The target, a bacterial dodecin domain-containing protein: MSTVVKVIEINAASKKGLEDAVAGGLKKVSKSVKNIKGAWVNGIKVVTNDDGSIDEWRVDLKVSFLVS

The starting binder, an antibody Fv: VH: QVQLVQSGAEVKKPGSSVKVSCKASGYTFERYGISWVRQAPGQGLEYLGIIKAIFDFINYNEKFKGRVTITADKSTSTAYMELSSLRSEDTAVYYCARFTVIITDGEPNVAVWGQGTMVTVSS VL: DVVMTQSPLSLPVTLGQPASISCRSSQSLLYSSDNADLYWFQQRPGQSPRRLIYEGSNRDSGVPDRFSGSGSGTDFTLKISRVEAEDVGVYYCMQDDEQPYTFGQGTKLEIK

A model of the two together, with the target as the first chain:
């Protein structure tokens, strides 16, 4: 069987932190695939409250996985 | 604008099959899951299954004991649901929907349901 | 299967008063510290369902701010701060944490 690597781009968020946002995003992908090979954190941004405190971390991930 | 348009109402006899189509427009079809949900008259919502084309993923609710087949045609942006060995209790409105948050590539995350397809099973 | 239990099943409300609908899941729906695989839908009479809330607390585009979702883990609440006539219909919670996806029984909201 040939092995194909697919890369998809997703968005994820967390009020707790960057690692939590990344882990949550990967967990959602894992519900549909078993062979996640890695991810690039392609972008990081924050949503702030009016006083400049951080409300939410947002990440763009490029997730690679095997399709068989 | 994101839209799901379903095939028309059907009247079927017990023991036969029905195939409902769901044509998607306004977005990159293969990147989002299409779920199938039914609602018997006066009843709640019941999940049949989902196809997520980008993952080559299909899942069925085992309650239907292999009577449900879900497919998709990427070239026409159309999902299909076929229910075989029809019984009178399969009389329901059948919906296709893109309603859960799923992976996006910069397209709007919008929920949309098809208009519904009434399937009546009677002798 | 994850069991989704709604209460109440029938909810008569006076116009302009608040309404609250509870949904309990048989297992935690958290997929991150803050986000749950929990959704709220509204079905007006004769219409297809419409998503109101996604991932526990996020209001969909075009949904009035009088609607809010809250909760954690297994216990979730949909609130309407001031019920209007167009809010009549059946409200469903749903989980997409585990296959098969499952819905609550529905809560019929009526104006009394």
């Amino acid at each position: 069987m040939s092995t194909v690597v697919k890369v998809i781009e997703i968005n994820a968020a967390s009020k707790k932190g960057l690692e939590d946002a990344v882990a949550g995003g990967l967990k959602k992908v894992s519900k549909s695939v078993k062979n996640i090979k890695g991810a690039w954190v392609n972008g990081i941004k924050v949503v702030t409250n009016d006083d400049g405190s951080i409300d939410e971390w947002r990440v763009d991930l490029k997730v690679s996985f095997l399709v068989s | 604008q994101v839209q799901l348009v379903q095939s028309g109402a059907e009247v079927k006899k017990p023991g036969s099959s029905v195939k409902v189509s769901c044509k998607a427009s306004g977005y990159t079809f293969e990147r989002y899951g299409i779920s199938w949900v039914r609602q018997a008259p006066g009843q709640g919502l019941e999940y049949l299954g989902i196809i997520k084309a980008i993952f080559d993923f299909i899942n069925y609710n085992e309650k239907f004991k292999g009577r449900v087949t879900i497919t998709a045609d990427k070239s026409t942006s159309t999902a299909y649901m076929e229910l075989s060995s029809l019984r009178s209790e399969d009389t329901a409105v059948y919906y296709c929907a893109r309603f859960t948050v799923i992976i996006t590539d910069g397209e709007p995350n919008v929920a949309v349901w098809g208009q519904g397809t009434m399937v009546t099973v009677s002798s | 299967d994850v069991v989704m239990t709604q209460s109440p099943l029938s909810l008569p409300v006076t116009l302009g008063q608040p309404a609250s609908i509870s949904c309990r899941s048989s297992q935690s729906l958290l997929y991150s510290s803050d986000n749950a695989d929990l959704y709220w839908f509204q079905q007006r009479p004769g219409q297809s369902p419409r998503r109101l809330i996604y991932e526990g607390s996020n209001r969909d585009s075009g949904v009035p701010d009088r609607f809010s979702g809250s909760g954690s883990g297994t216990d979730f609440t949909l609130k309407i701060s001031r019920v209007e006539a167009e809010d009549v219909g059946v409200y469903y919670c749903m989980q997409d944490d585990e296959q098969p996806y499952t819905f609550g029984q529905g809560t019929k909201l009526e104006i009394k």

The site spans a target helix running from about D20 to S32, a strand from K6 to S14, the loop residues K15 and K16 between them, and neighbouring strand residues such as F65. Binder residues are marked VH or VL and numbered sequentially along each chain, and unmarked residues belong to the target. All structures and outcomes here are computed, with nothing measured experimentally. Each candidate is built on and compared with the working design, the best so far.

The first candidate is VH F57Y/VL D97E. VH F57, in CDR-H2, rests against S32, and VL D97, in CDR-L3, forms a salt bridge with K31. Carrying both mutations, the binder is predicted to attach about as firmly as before, so the starting binder remains the working design. The tyrosine keeps the S32 contact, and the longer glutamate reaches K27 as well as K31, with no evident net benefit.

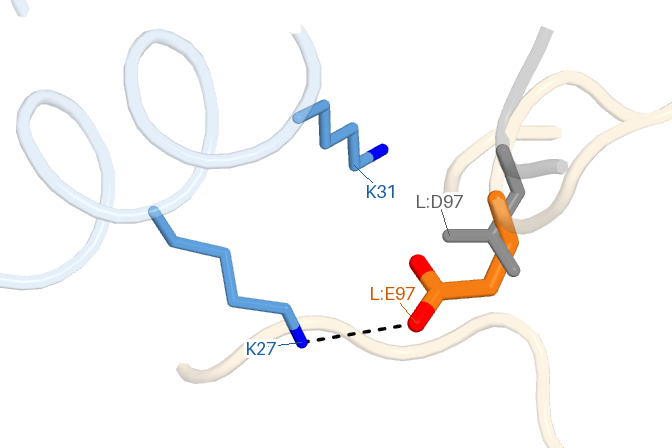
VL D97E beside target K27 and K31, with the old side chain gray, the new one orange and target residues blue. Dashes in these pictures mark polar contacts in a single prediction; only those that persist from model to model count as bonds in the text.

Next is VH I54F/VL D34S. VH I54 touches I8 and hydrogen-bonds to K6 through its backbone, while VL D34, in CDR-L1, bonds to the K15 backbone near the like-charged D20. The pair probably leaves modelled binding just as tight and is not kept. The phenylalanine adds packing against K6 and F65, and the serine removes the charge conflict. However, hydrogen bonds around A13 rearrange and VL D37 loses its bridge to K28, so gains and losses may cancel.

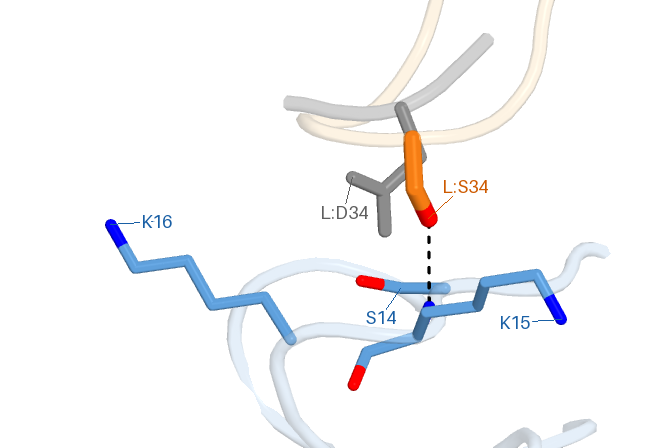
VL D34S beside target S14, K15 and K16.

VH F57H puts histidine in place of the phenyl ring lying on S32. This variant is predicted to bind less tightly than the working design and is dropped. It cannot be placed reliably on the target, so its contacts are unknown. Since tyrosine appears tolerated here, histidine may be too small or too polar.

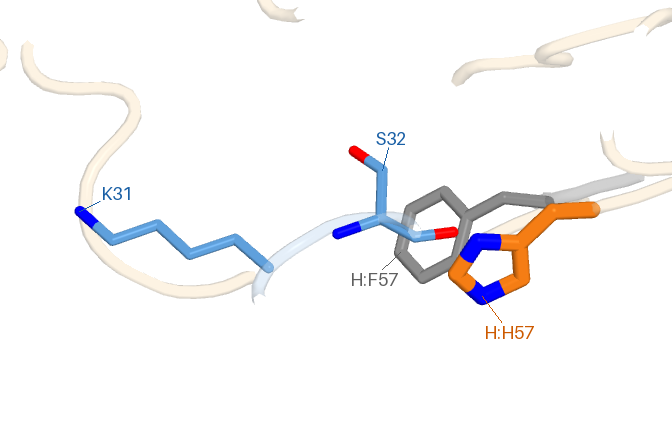
VH F57H near target K31 and S32.

Consider VH F55T/VL S32Y. VH F55 sits among I8, V29, S32, V33 and F65, whereas VL S32 only grazes D20 and G24. The pair worsens predicted binding and is set aside, with no dependable model of the complex. Taking a large ring out of a mostly hydrophobic patch is a plausible cause, but the bulky new tyrosine could also contribute.

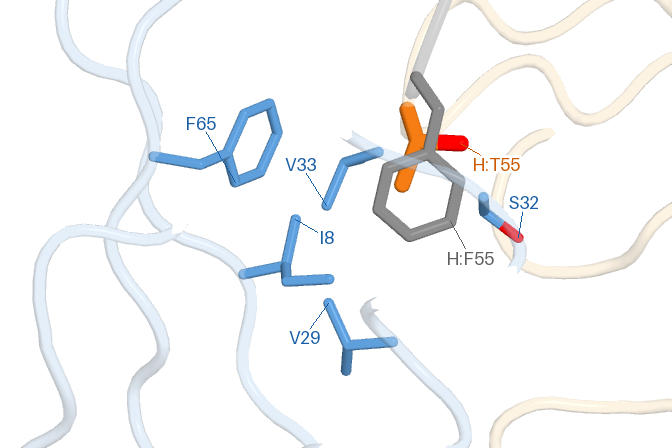
VH F55T among target I8, V29, S32, V33 and F65.

VH K52L replaces a CDR-H2 lysine that hydrogen-bonds to S32. With this mutation, the binder is expected to attach less firmly, and the lysine stays. The bound arrangement is uncertain, but a leucine side chain cannot donate a hydrogen bond, which may account for the loss.

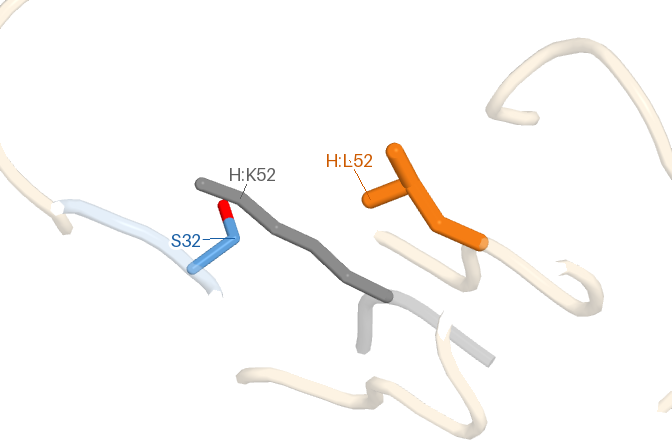
VH K52L beside target S32.

VL D37T changes a CDR-L1 aspartate that pairs with K28 and K31 on the helix. It probably leaves the binder holding less tightly, by the prediction, and is rejected. No trustworthy structure emerges. Threonine is uncharged, so the likely cost is the lost attraction to this lysine-rich face.

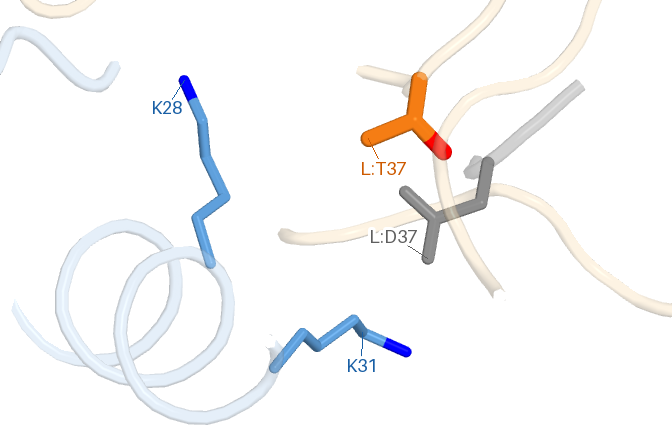
VL D37T beside target K28 and K31.

VH I103L moves the branch point of a CDR-H3 side chain that leans on I10. The variant's computed binding is about as tight as that of the working design, which keeps its isoleucine. The leucine lies against N11 and pairs with it backbone to backbone, and VH D56 gains a salt bridge to K6. These contacts do not explain the lack of improvement.

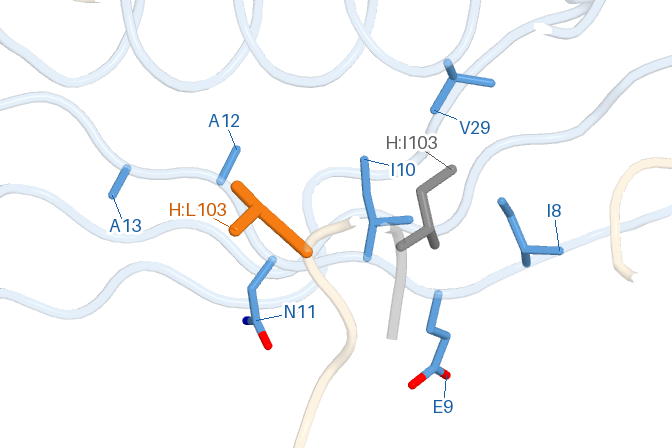
VH I103L along target residues I8 to A13, with V29.

Take VH V101D/VL Y31F. VH V101, in CDR-H3, just brushes K28, and VL Y31, in CDR-L1, lies over G24 and K28. Together the mutations improve predicted binding, and both enter the working design. VH D101 hydrogen-bonds to K28 through its backbone, and VL F31 extends its packing to K27. Nearby, VH I102 meets V29 and VH I103 pairs with the N11 backbone. An acid may suit the positive helix, and a plain ring may suit the lysines' hydrocarbon stems, but neither mutation can be credited alone.

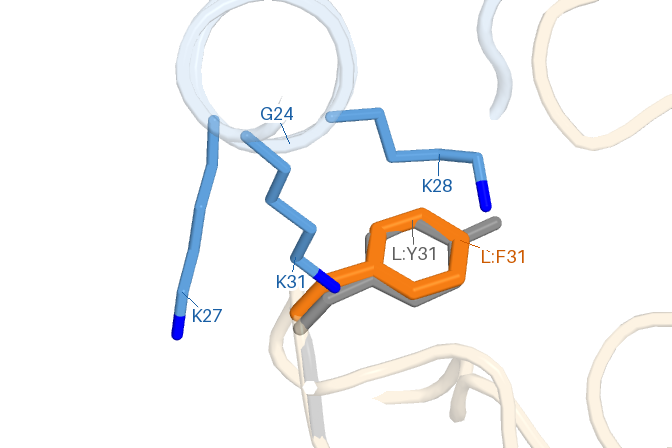
VL Y31F beside target G24, K27, K28 and K31.

VL F31W enlarges the ring now covering G24, K27 and K28. Carrying tryptophan, the binder is predicted to attach less firmly, so phenylalanine remains. The ring touches the same residues, but VL S33 loses its backbone hydrogen bond to D20. Glycine leaves a shallow hollow on a helix, and an oversized ring there may nudge the rest of the loop away.

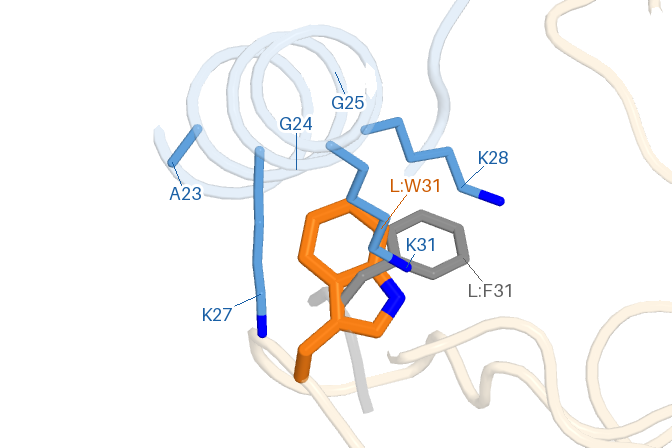
VL F31W beside target A23, G24, G25, K27, K28 and K31.

VH D105K reverses the charge of a CDR-H3 aspartate that lies against E9, itself an acid. The mutation probably leaves modelled binding tighter, and it joins the working design. The lysine forms salt bridges with E9 and D60, and its backbone hydrogen-bonds to that of E9. The likely reason is that repulsion becomes attraction, letting the loop settle against the strand.

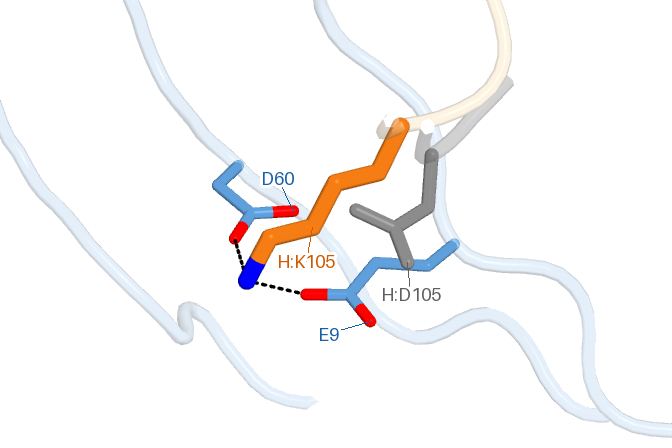
VH D105K beside target E9 and D60.

VL D97E now appears alone, lengthening the acid that pairs with K31. This variant is expected to bind about as tightly as the working design and is not adopted. The glutamate trades K31 for K27, while VH K105 loses its bridge to D60 and VL D34 lets go of K15. Either acid seems able to find a lysine on this helix.

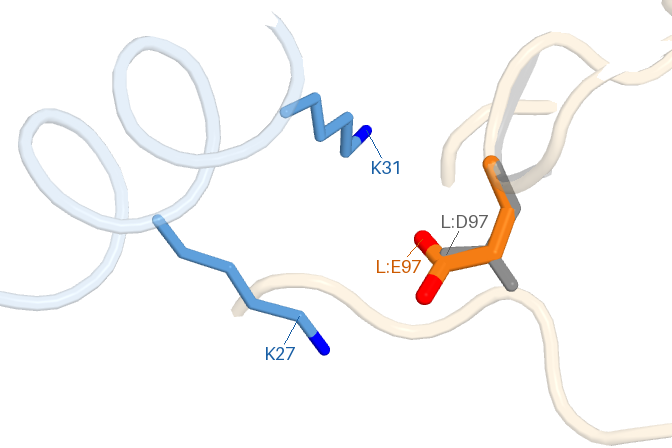
VL D97E near target K27 and K31.

Consider VL L30V, at a CDR-L1 residue whose backbone hydrogen-bonds to K27. Predicted binding worsens, and the leucine is retained. The valine hardly reaches K27, and VL N35 loses its bond to the A13 backbone. Valine branches close to the main chain and may reshape the loop, which is one way a side chain can matter even when the backbone makes the contact.

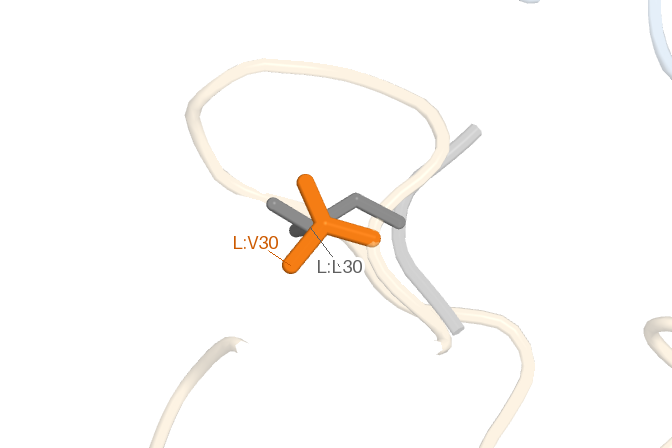
VL L30V, with no target residue close enough to be drawn.

VL N35Q lengthens the CDR-L1 amide that bonds to the A13 backbone. With glutamine, the binder is computed to attach with roughly equal firmness, and the working design is unchanged. The new side chain only skims A13 and S14, and VL D34 no longer rests on K15. The asparagine's hydrogen bond therefore seems to contribute little.

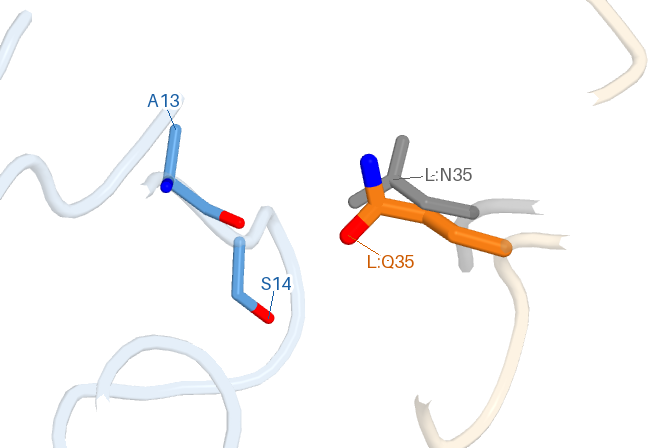
VL N35Q beside target A13 and S14.

VH I102D/VL S33N alters both chains. VH I102 nestles among I10, K28 and V29, while VL S33 touches K16 and hydrogen-bonds to D20 through backbone and side chain. The pair is predicted to leave binding far less tight and is discarded. The aspartate keeps only a glancing contact with K28, and the asparagine retains K16 but loses D20. The whole binder shifts, separating VH F55 from F65 and VH T104 from I8, and breaking the backbone bond between VH K105 and E9. A charge in a hydrophobic groove, the loss of the D20 bonds, or both could be responsible.

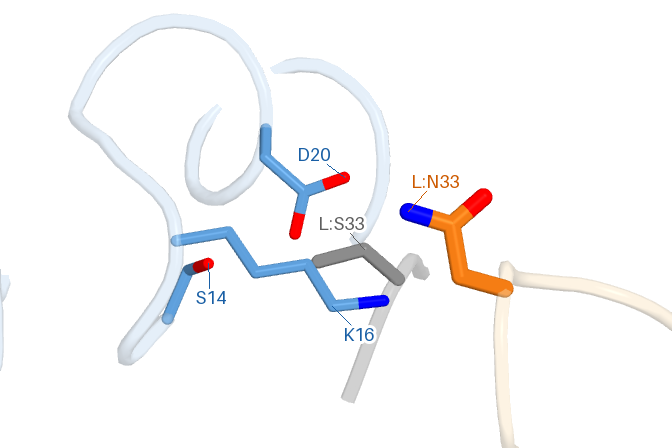
VL S33N beside target S14, K16 and D20.

VH F57E swaps the ring on S32 for an acid. This variant is modelled as binding far less tightly than the working design and is not kept. Glutamate still touches S32, and the only loss is VH T104 against I8, so the contacts hardly explain so large an effect. Taken with tyrosine and histidine, it suggests that the position prefers a large, mostly nonpolar ring.

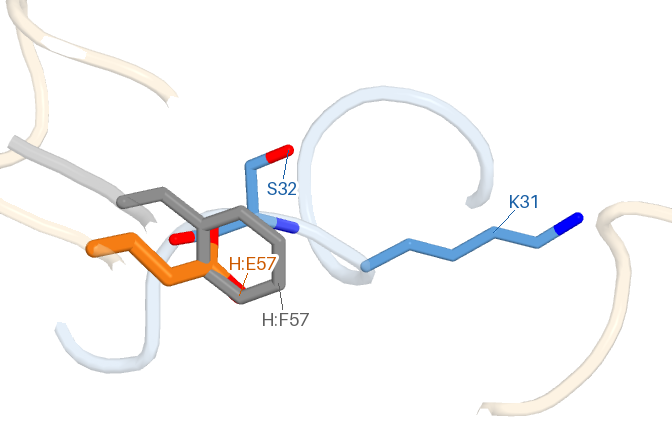
VH F57E near target K31 and S32.

Take VH D101E, which extends an aspartate that, in the current model, only lightly touches K28. It tends to leave predicted binding alone, so aspartate stays. The glutamate makes no consistent contact with the target, suggesting that the length of this acid matters little.

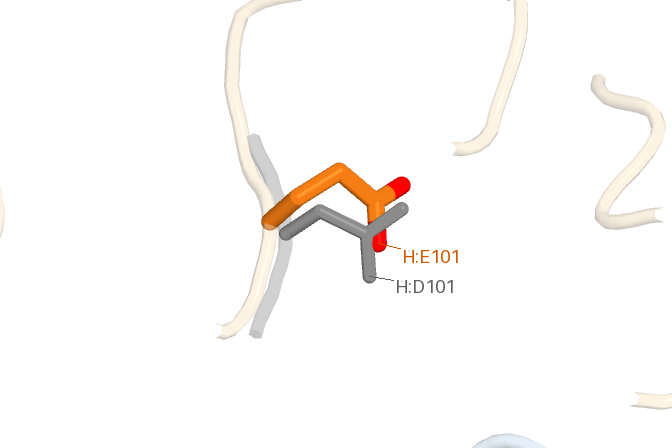
VH D101E, with no target residue near enough to be shown.

VL N35K puts a positive charge in place of the amide bonded to the A13 backbone. Carrying it, the binder is predicted to attach more firmly, and this candidate becomes the working design. The lysine lies along A13 and forms a salt bridge with E56, although VL D34 now also sits near that acid. Because glutamine adds length without benefit, the charge is the likelier source of the gain.

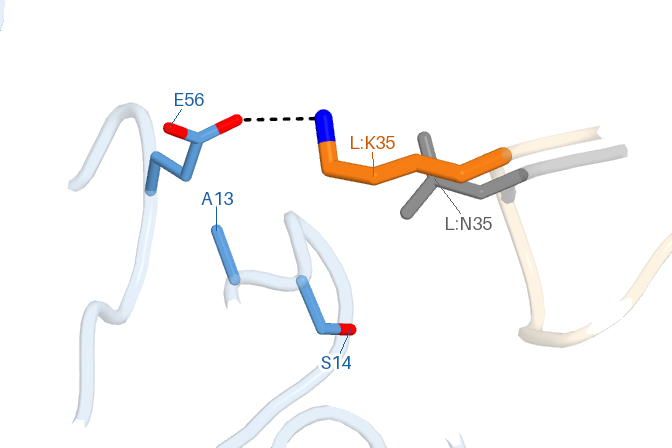
VL N35K beside target A13, S14 and E56.

VH F55I replaces the CDR-H2 ring that now contacts V29, S32, V33 and F65. It probably leaves computed binding less tight, and phenylalanine is retained. Isoleucine touches I8, S32 and V33 but misses V29 and F65, and VL E55 loses its bridge to K28. Hydrophobicity alone seems insufficient without the ring's reach, which also fits the earlier threonine candidate.

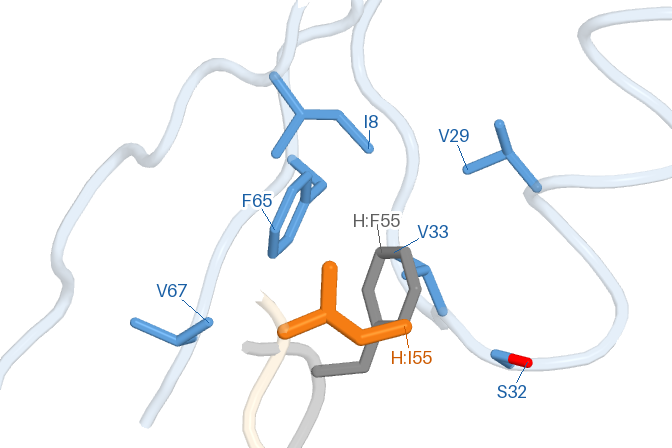
VH F55I among target I8, V29, S32, V33, F65 and V67.

The best design overall carries VH V101D/D105K and VL Y31F/N35K. Its predicted binding is far better than that of the starting binder, and its interface is modelled with moderate confidence.

Its sequence: VH: QVQLVQSGAEVKKPGSSVKVSCKASGYTFERYGISWVRQAPGQGLEYLGIIKAIFDFINYNEKFKGRVTITADKSTSTAYMELSSLRSEDTAVYYCARFTDIITKGEPNVAVWGQGTMVTVSS VL: DVVMTQSPLSLPVTLGQPASISCRSSQSLLFSSDKADLYWFQQRPGQSPRRLIYEGSNRDSGVPDRFSGSGSGTDFTLKISRVEAEDVGVYYCMQDDEQPYTFGQGTKLEIK

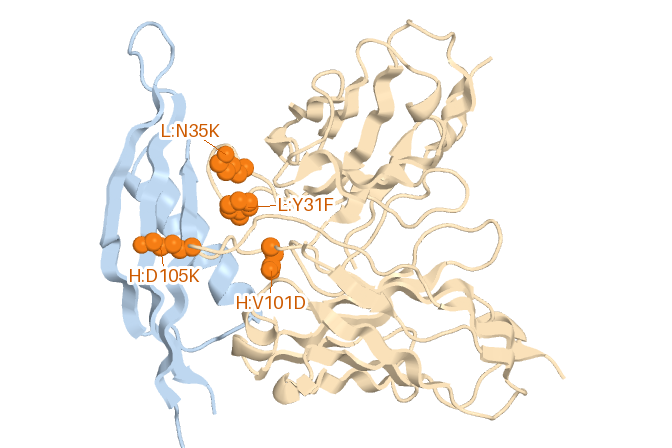
The whole final complex, with the target pale blue, the binder pale orange and side chains that differ from the start as orange spheres.

Against this target, the predictions favor nonpolar side chains where helix meets sheet: phenylalanine at VH 55, reaching V29, V33 and F65, and probably isoleucine at VH 102, against I10 and V29. Along the helix they favor phenylalanine or perhaps tyrosine at VH 57, and phenylalanine over tryptophan at VL 31.

They also favor charges matched to each part of the surface. Acids at VL 37, VL 55 and VL 97 face K28 and K31, while lysines at VH 105 and VL 35 meet the strand acids E9, D60 and E56. Hydrogen bonds from VH K52 to S32 and from VL S33 to D20, with backbone bonds from CDR-H3 and VL L30, complete the interface. The predictions argue against shrinking VH 55, putting histidine or an acid at VH 57, removing the charge at VH 52 or VL 37, placing valine at VL 30, and combining an acid at VH 102 with asparagine at VL 33.